Interviewer: A phenylalanine on a loop of the target, a DUF6883 domain-containing protein from Planctomycetota, sits between the heavy and light chains of an antibody Fv.

The target sequence is: MPIPDAERAVVDDAKVRDYLLNLGHPDGGSKAIWFHSLGYTRDDWHYLAADLLAIAMNCDGFDTETTRFGVKYKASGSVGRPNHYPGLVRTVWIVEDNDPPRLVTAYPDDKQ

The starting Fv is: VH: QITLKESGPTLVKPTQTLTLTCTVSGFSLTEKFVHWIRQPPGKALEWLGVILRDGDTNYNAAFMSRLTITKDNSKNQVVLTMNNMDPVDTATYYCARLSRSEDGLVYWGQGTLVTVSS VL: DIQMTQSPSSLSASVGDRVTITCKASQDIEYDLAWYQQKPGKAPKLLIYDAVMRATGVPDRFSGSGYGTDFTFTISSLQPEDIATYFCQQMYTDTITFGQGTKLEIK

The two are predicted to dock like this:
Amino acid sequence: MPIPDAERAVVDDAKVRDYLLNLGHPDGGSKAIWFHSLGYTRDDWHYLAADLLAIAMNCDGFDTETTRFGVKYKASGSVGRPNHYPGLVRTVWIVEDNDPPRLVTAYPDDKQ
Amino acid sequence: QITLKESGPTLVKPTQTLTLTCTVSGFSLTEKFVHWIRQPPGKALEWLGVILRDGDTNYNAAFMSRLTITKDNSKNQVVLTMNNMDPVDTATYYCARLSRSEDGLVYWGQGTLVTVSS
Amino acid sequence: DIQMTQSPSSLSASVGDRVTITCKASQDIEYDLAWYQQKPGKAPKLLIYDAVMRATGVPDRFSGSGYGTDFTFTISSLQPEDIATYFCQQMYTDTITFGQGTKLEIK
């Protein structure tokens, strides 16, 4: 069951290029190491962006956390480049107001 | 262009009721939340509350007994009413809105200083 | 309510210095943290959202890090125009809570 309104979901270029795949980011560097181990590179950041969007569209269910400010959806999916073992990633999406779902973060899903 | 502007009295006597109006432009109150925040001189920001698209409200518990936020969608106005004002309520009052693409308060009014004094 | 404890309350540094400000939440707020800059007489300006992302138009010297309860805001090379008060803010639950602020001055 896909995330509601998933066809409008957005992944900010800067979130992927400058955080998730940026080995030099103070907090994101460990995430970047993990995604690089799956075959992603900063220069080809758009492959990871597309794979994260595909999780929103194709996930088999999601967790929901509702506040008066918006709704968070948490969904997991497998990602990876050719010739790499895939990794399970957990994605967090937020819907505020009537805006499209927006990726907040992604990280290795050790519990799936 | 998205704008918010606070208007109302700048001087209120203790025990009186404060009424401030936030006039918005560039977006619809049927689609976006408006927050009220205040800042006493030299002190931290204090969130007062929010009015949702459907007119429901959520208030900071410290103020909820004397705070009311209402709106008129057709007039693009959000109204803050705070009863029983006290000198400690002297502050700059802001209305503000979240950004579409960023999870934060990006759009702020210029603020209005309200002084509560005899 | 979630309390946000910010430290230090004031900080004096030289142009070119690396500046670090911390914010601690009273409970796990995941990535729902923002950092603001406020200059005297002005409304706050959003610098960092989602704990780690620079807002539109914010210079590269500003960065944020952290997850859960412990968050850090960094200016990699302090500039004269960075004199301001800096606030953290959470929106994880149904309420918004701000840190008490850090006043940054140039030596």

How should we read the substitutions?

Designer: All structures and binding effects here are computed, and would need experiments to confirm them. H: and L: mark the antibody's heavy and light chains, and target residues have no prefix. Numbering is sequential along each chain.

Interviewer: Is H:arginine 100 to serine, in CDR-H3, an improvement over the starting design?

Designer: No, predicted binding is weaker. The arginine rests against Asp99, while the serine variant cannot be placed reliably. Losing that contact may be the cost, and the starting design stays.

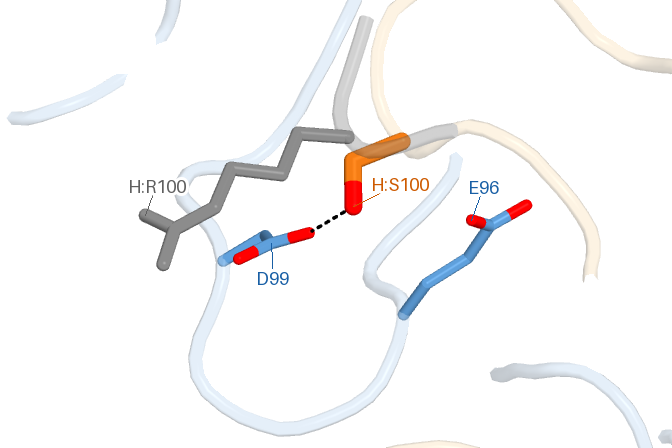
H:arginine 100 to serine near Glu96 and Asp99, with the old side chain gray, the new one orange and target residues blue. Here and below, any dashes link polar atoms that lie close in one sampled model; the text goes by what most predictions agree on, which may be fewer bonds.

Interviewer: Tell me whether H:phenylalanine 33 to methionine, in CDR-H1, leaves binding better or worse.

Designer: Far better, by prediction, making this the best design so far. Methionine keeps the contact with Phe69, that loop phenylalanine, and also reaches Asp97. Its flexible chain may fit between them better than a rigid ring, apparently outweighing two losses: H:Leu52 against Arg68, and H:Arg53's hydrogen bond to the Asp97 backbone.

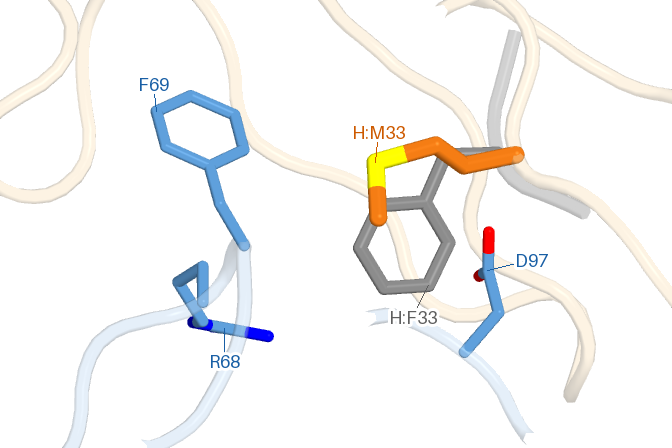
H:phenylalanine 33 to methionine, with Arg68, Phe69 and Asp97.

Interviewer: Should H:lysine 32 to asparagine, next door, go into affinity maturation?

Designer: No, it is expected to undermine binding badly. Lysine lies against Asp97 and forms a salt bridge with Asp99. The variant's placement is uncertain, but a short, neutral amide cannot supply the positive charge this acidic loop seems to favor.

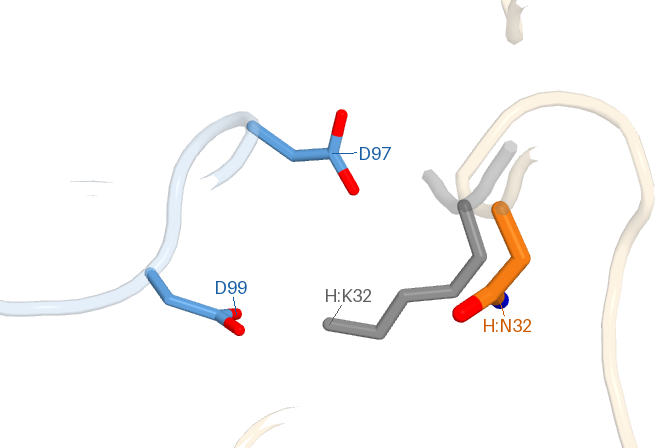
H:lysine 32 to asparagine, beside Asp97 and Asp99.

Interviewer: How does L:valine 52 to tyrosine, in CDR-L2, fare against the best design so far?

Designer: It fares worse in the prediction. Valine touches Tyr19, His25 and Asp27, and its backbone hydrogen-bonds to His25. Tyrosine keeps Tyr19 but otherwise turns to Lys15, Thr105 and a hydrogen bond with the Val104 backbone, while L:Met53 loses Tyr19. The new contacts evidently don't repay the old, so valine stays.

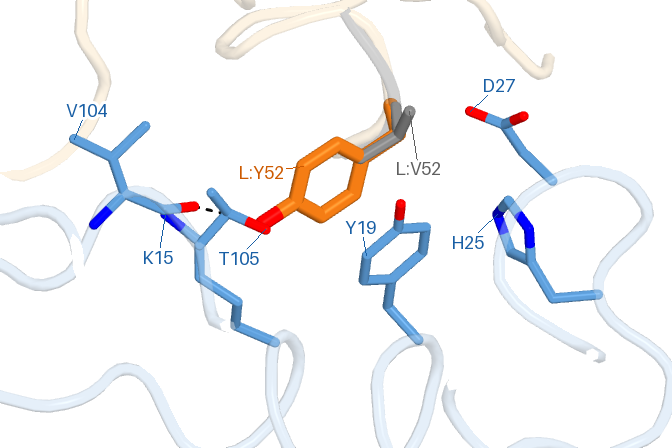
L:valine 52 to tyrosine, among Lys15, Tyr19, His25, Asp27, Val104 and Thr105.

Interviewer: Is L:aspartate 94 to tyrosine, in CDR-L3, an improvement?

Designer: No, it's a large predicted setback. Aspartate sits against Arg68 and hydrogen-bonds to its backbone. No dependable arrangement emerges with tyrosine, so I can only infer that a small acid suits this spot better than a bulky ring.

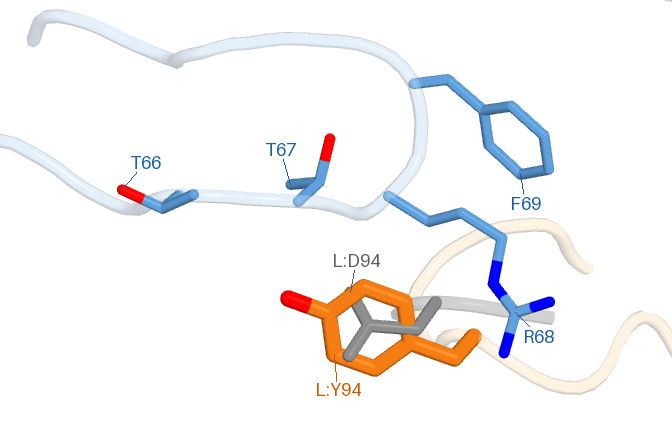
L:aspartate 94 to tyrosine, alongside Thr67, Arg68 and Phe69.

Interviewer: Does H:arginine 100 to serine leave binding better or worse when made on the best design so far?

Designer: Better, as modelled, and it is carried forward. Serine hydrogen-bonds to Asp99, where arginine only leans on it. The sole difference from the first step is H:Met33, which perhaps settles the acidic loop within serine's reach. A substitution's value can depend on its neighbors.

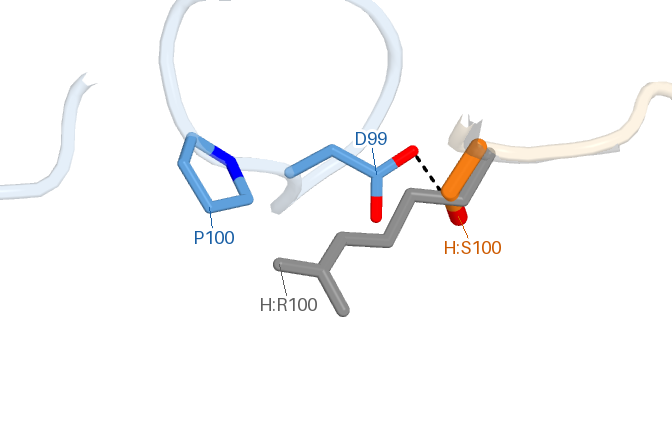
H:arginine 100 to serine, with the target's Asp99 and Pro100.

Interviewer: Does H:valine 50 to methionine, in CDR-H2, belong in affinity maturation?

Designer: No, computed binding falls sharply. Valine touches Phe69. Methionine does too and adds Arg68, but the framework residue H:Trp47 loses its contact with Phe69. The longer side chain probably crowds the pocket around that ring.

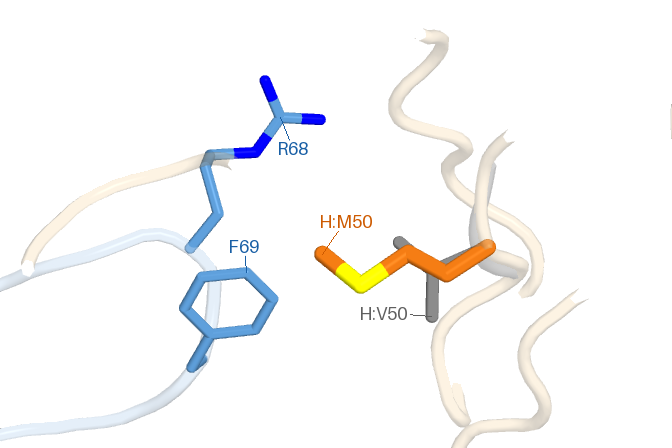
H:valine 50 to methionine, next to Arg68 and Phe69.

Interviewer: How does L:aspartate 50 to phenylalanine, in CDR-L2, fare?

Designer: Far worse, the prediction says. Aspartate forms salt bridges with both Lys15 and Arg102. The variant has no trustworthy bound structure, but a nonpolar ring would presumably leave those positive charges without their shared partner.

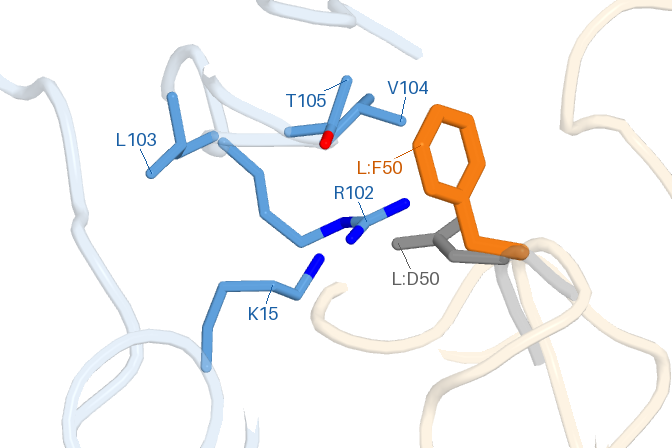
L:aspartate 50 to phenylalanine, overlaid on the earlier design's pose, near Lys15, Arg102 and Val104.

Interviewer: Is H:aspartate 103 to glycine, in CDR-H3, an improvement over the best design so far?

Designer: Yes, a predicted improvement, and it is kept. Aspartate pairs with Arg102 but also lies near the negative Glu96. Glycine only grazes Arg102. Elsewhere, H:Arg53 gains a salt bridge to Asp97 and L:Val52 loses touch with Asp27. Relief from repulsion may outweigh the lost pairing, though the new bridge or a freer backbone could contribute.

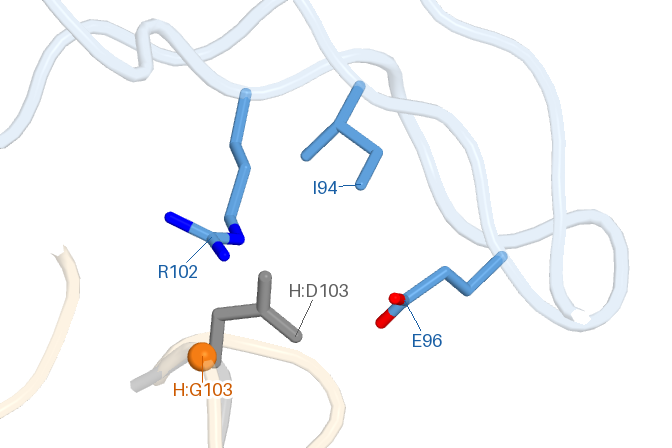
H:aspartate 103 to glycine, with Ile94, Glu96 and Arg102.

Interviewer: Tell me whether L:tyrosine 92 to phenylalanine, in CDR-L3, makes binding better or worse.

Designer: Neither; predicted binding is about equal, so tyrosine stays. It just brushes Glu65, Thr67 and Lys72, and phenylalanine still brushes the latter two. The hydroxyl seems to add little.

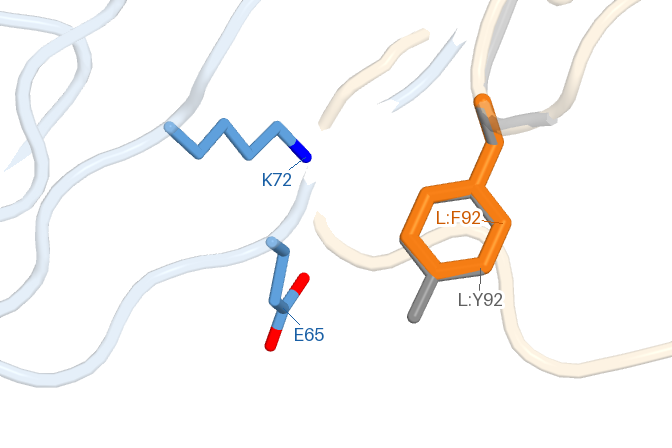
L:tyrosine 92 to phenylalanine, near Glu65 and Lys72.

Interviewer: Should H:arginine 53 to tyrosine, in CDR-H2, go into affinity maturation?

Designer: It's optional, as modelled binding hardly moves, and it isn't carried forward. Both side chains lie against Asp97 and Asn98, but only arginine makes the salt bridge to Asp97. That suggests the bridge is dispensable, or that the ring's packing compensates.

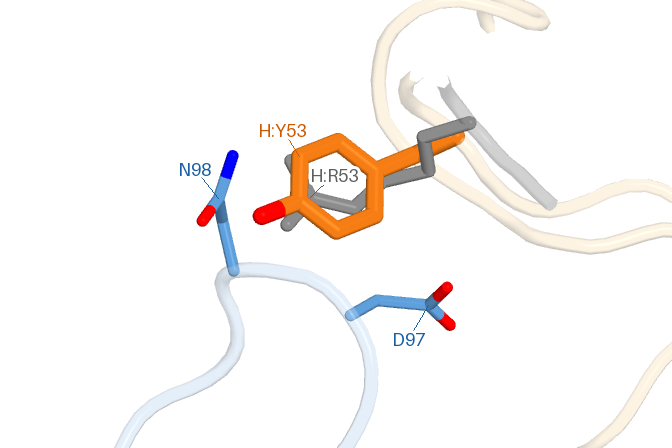
H:arginine 53 to tyrosine, beside Asp97 and Asn98.

Interviewer: Could you describe how L:tyrosine 92 to alanine fares?

Designer: About equally, by prediction, and tyrosine again stays. Of its faint contacts, only the one with Thr67 survives. Since removing the whole ring changes so little, this side chain probably carries little of the interface.

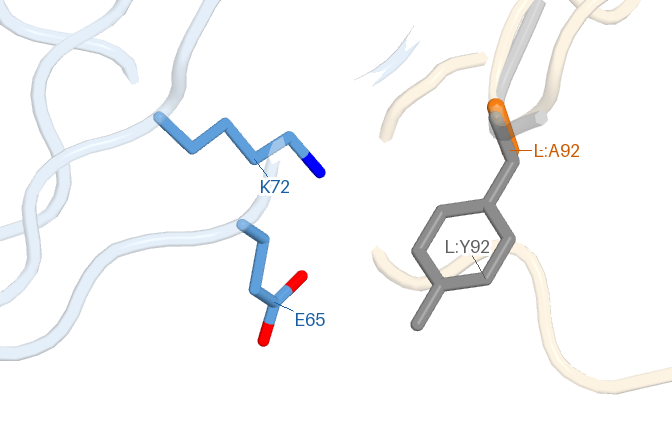
L:tyrosine 92 to alanine, with Glu65 and Lys72.

Interviewer: Does L:aspartate 50 to glutamine improve on the best design so far?

Designer: No, it is expected to bind far more weakly. Aspartate bridges Lys15 and Arg102 and touches Val104, whereas the glutamine variant's position is unresolved. Glutamine is polar but neutral, so together with the phenylalanine result, this points to a need for negative charge, small size or both.

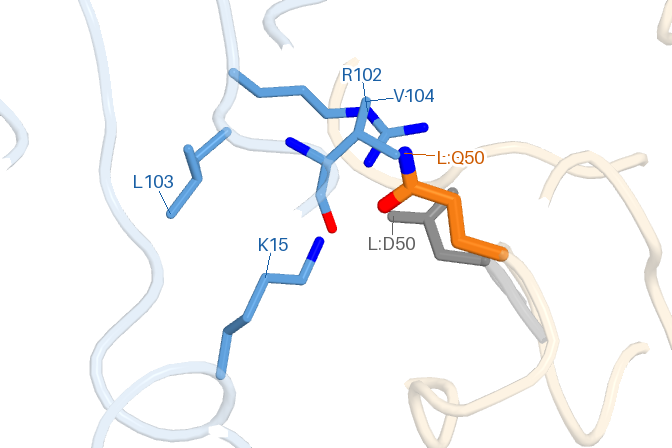
L:aspartate 50 to glutamine, overlaid on the earlier design's pose, near Lys15, Arg102 and Val104.

Interviewer: Is binding better or worse with L:threonine 93 to aspartate, in CDR-L3?

Designer: Neither; the computed result is about level, and threonine remains. Either residue only skims Thr67 and Phe69, so the added charge appears to find nothing to engage.

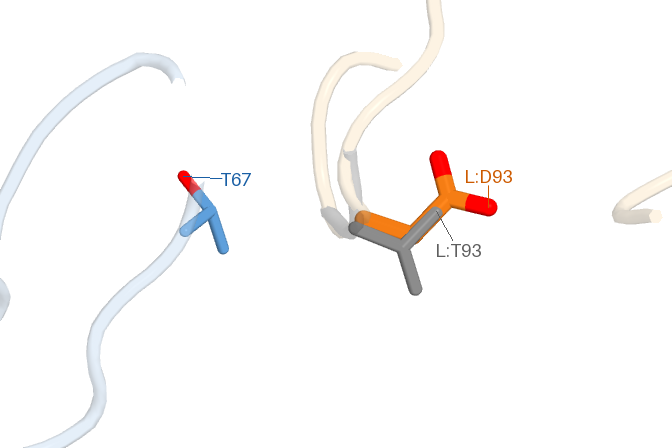
L:threonine 93 to aspartate, next to Thr67.

Interviewer: Should affinity maturation include H:lysine 32 to isoleucine?

Designer: No, predicted binding drops steeply. The salt bridge to Asp99 disappears, and the packing against Asp97 dwindles to a glancing touch. H:Ser100 gains some contact with Asp99, apparently too little to compensate. With both a polar and a hydrophobic replacement doing much worse, lysine's charge and reach look important.

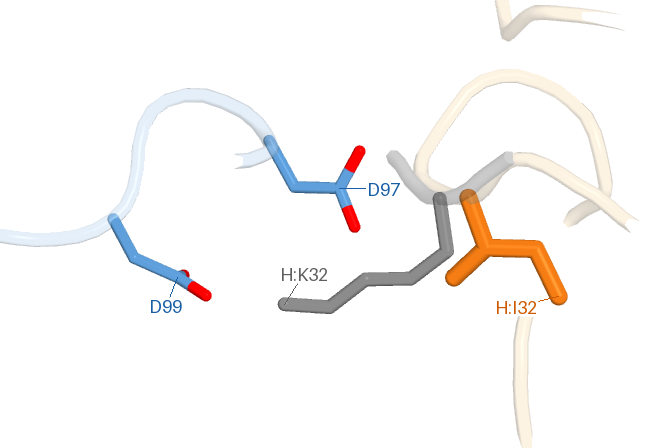
H:lysine 32 to isoleucine, with Asp97 and Asp99.

Interviewer: Briefly, how does L:aspartate 94 to leucine compare with the best design so far?

Designer: It is predicted to fare far worse. Leucine still meets Arg68, but its side chain cannot hydrogen-bond to the backbone. Arg68 also loses its hydrogen bond with the H:Thr57 backbone and its contact with H:Asn58. Aspartate may hold Arg68 in place for the heavy chain, which would fit the tyrosine result too.

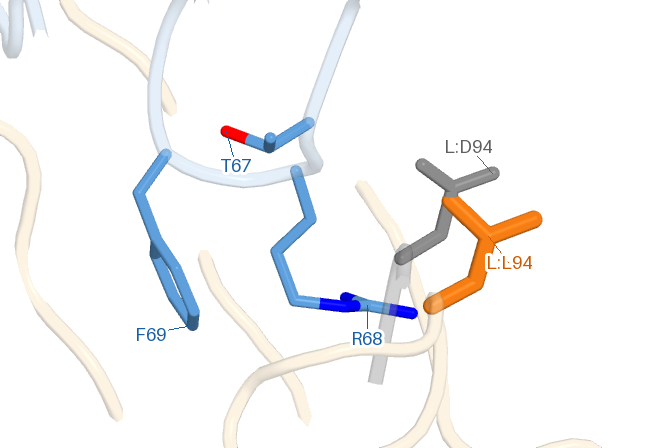
L:aspartate 94 to leucine, alongside Thr67, Arg68 and Phe69.

Interviewer: Which design comes out best overall?

Designer: The one combining H:phenylalanine 33 to methionine, H:arginine 100 to serine and H:aspartate 103 to glycine. It is predicted to bind far better than the start, and its interface is modelled with confidence.

Its sequence is: VH: QITLKESGPTLVKPTQTLTLTCTVSGFSLTEKMVHWIRQPPGKALEWLGVILRDGDTNYNAAFMSRLTITKDNSKNQVVLTMNNMDPVDTATYYCARLSSSEGGLVYWGQGTLVTVSS VL: DIQMTQSPSSLSASVGDRVTITCKASQDIEYDLAWYQQKPGKAPKLLIYDAVMRATGVPDRFSGSGYGTDFTFTISSLQPEDIATYFCQQMYTDTITFGQGTKLEIK

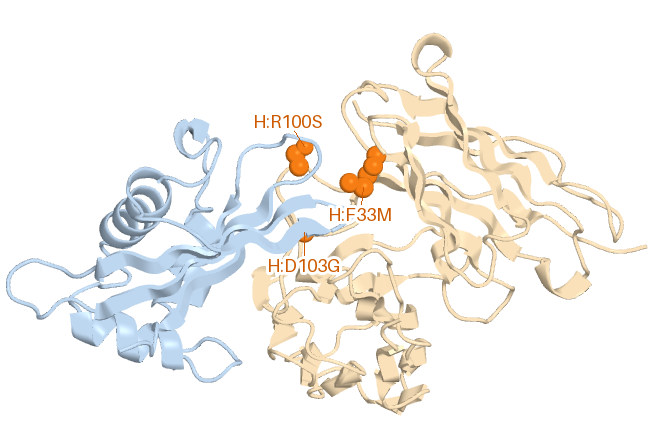
The whole final complex, with the target pale blue, the binder pale orange and the side chains that differ from the start as orange spheres.

Interviewer: What does this target want from a binder?

Designer: The predictions favor a largely hydrophobic pocket for Phe69, lined by H:Met33, H:His35, H:Trp47, H:Val50, L:Met91 and L:Ile96, with a flexible side chain at H:33 and a compact one at H:50. They also favor three charged anchors: H:Lys32 for Asp99, L:Asp50 for Lys15 and Arg102, and L:Asp94 for Arg68. In CDR-H3 they prefer small residues: glycine at H:103 and, once H:Met33 is present, serine at H:100.

L:92, L:93 and H:53 tolerate the substitutions tried. What the predictions advise against is replacing an anchor with a neutral residue, adding bulk at H:50 or L:52, or leaving an acid at H:103 beside Glu96.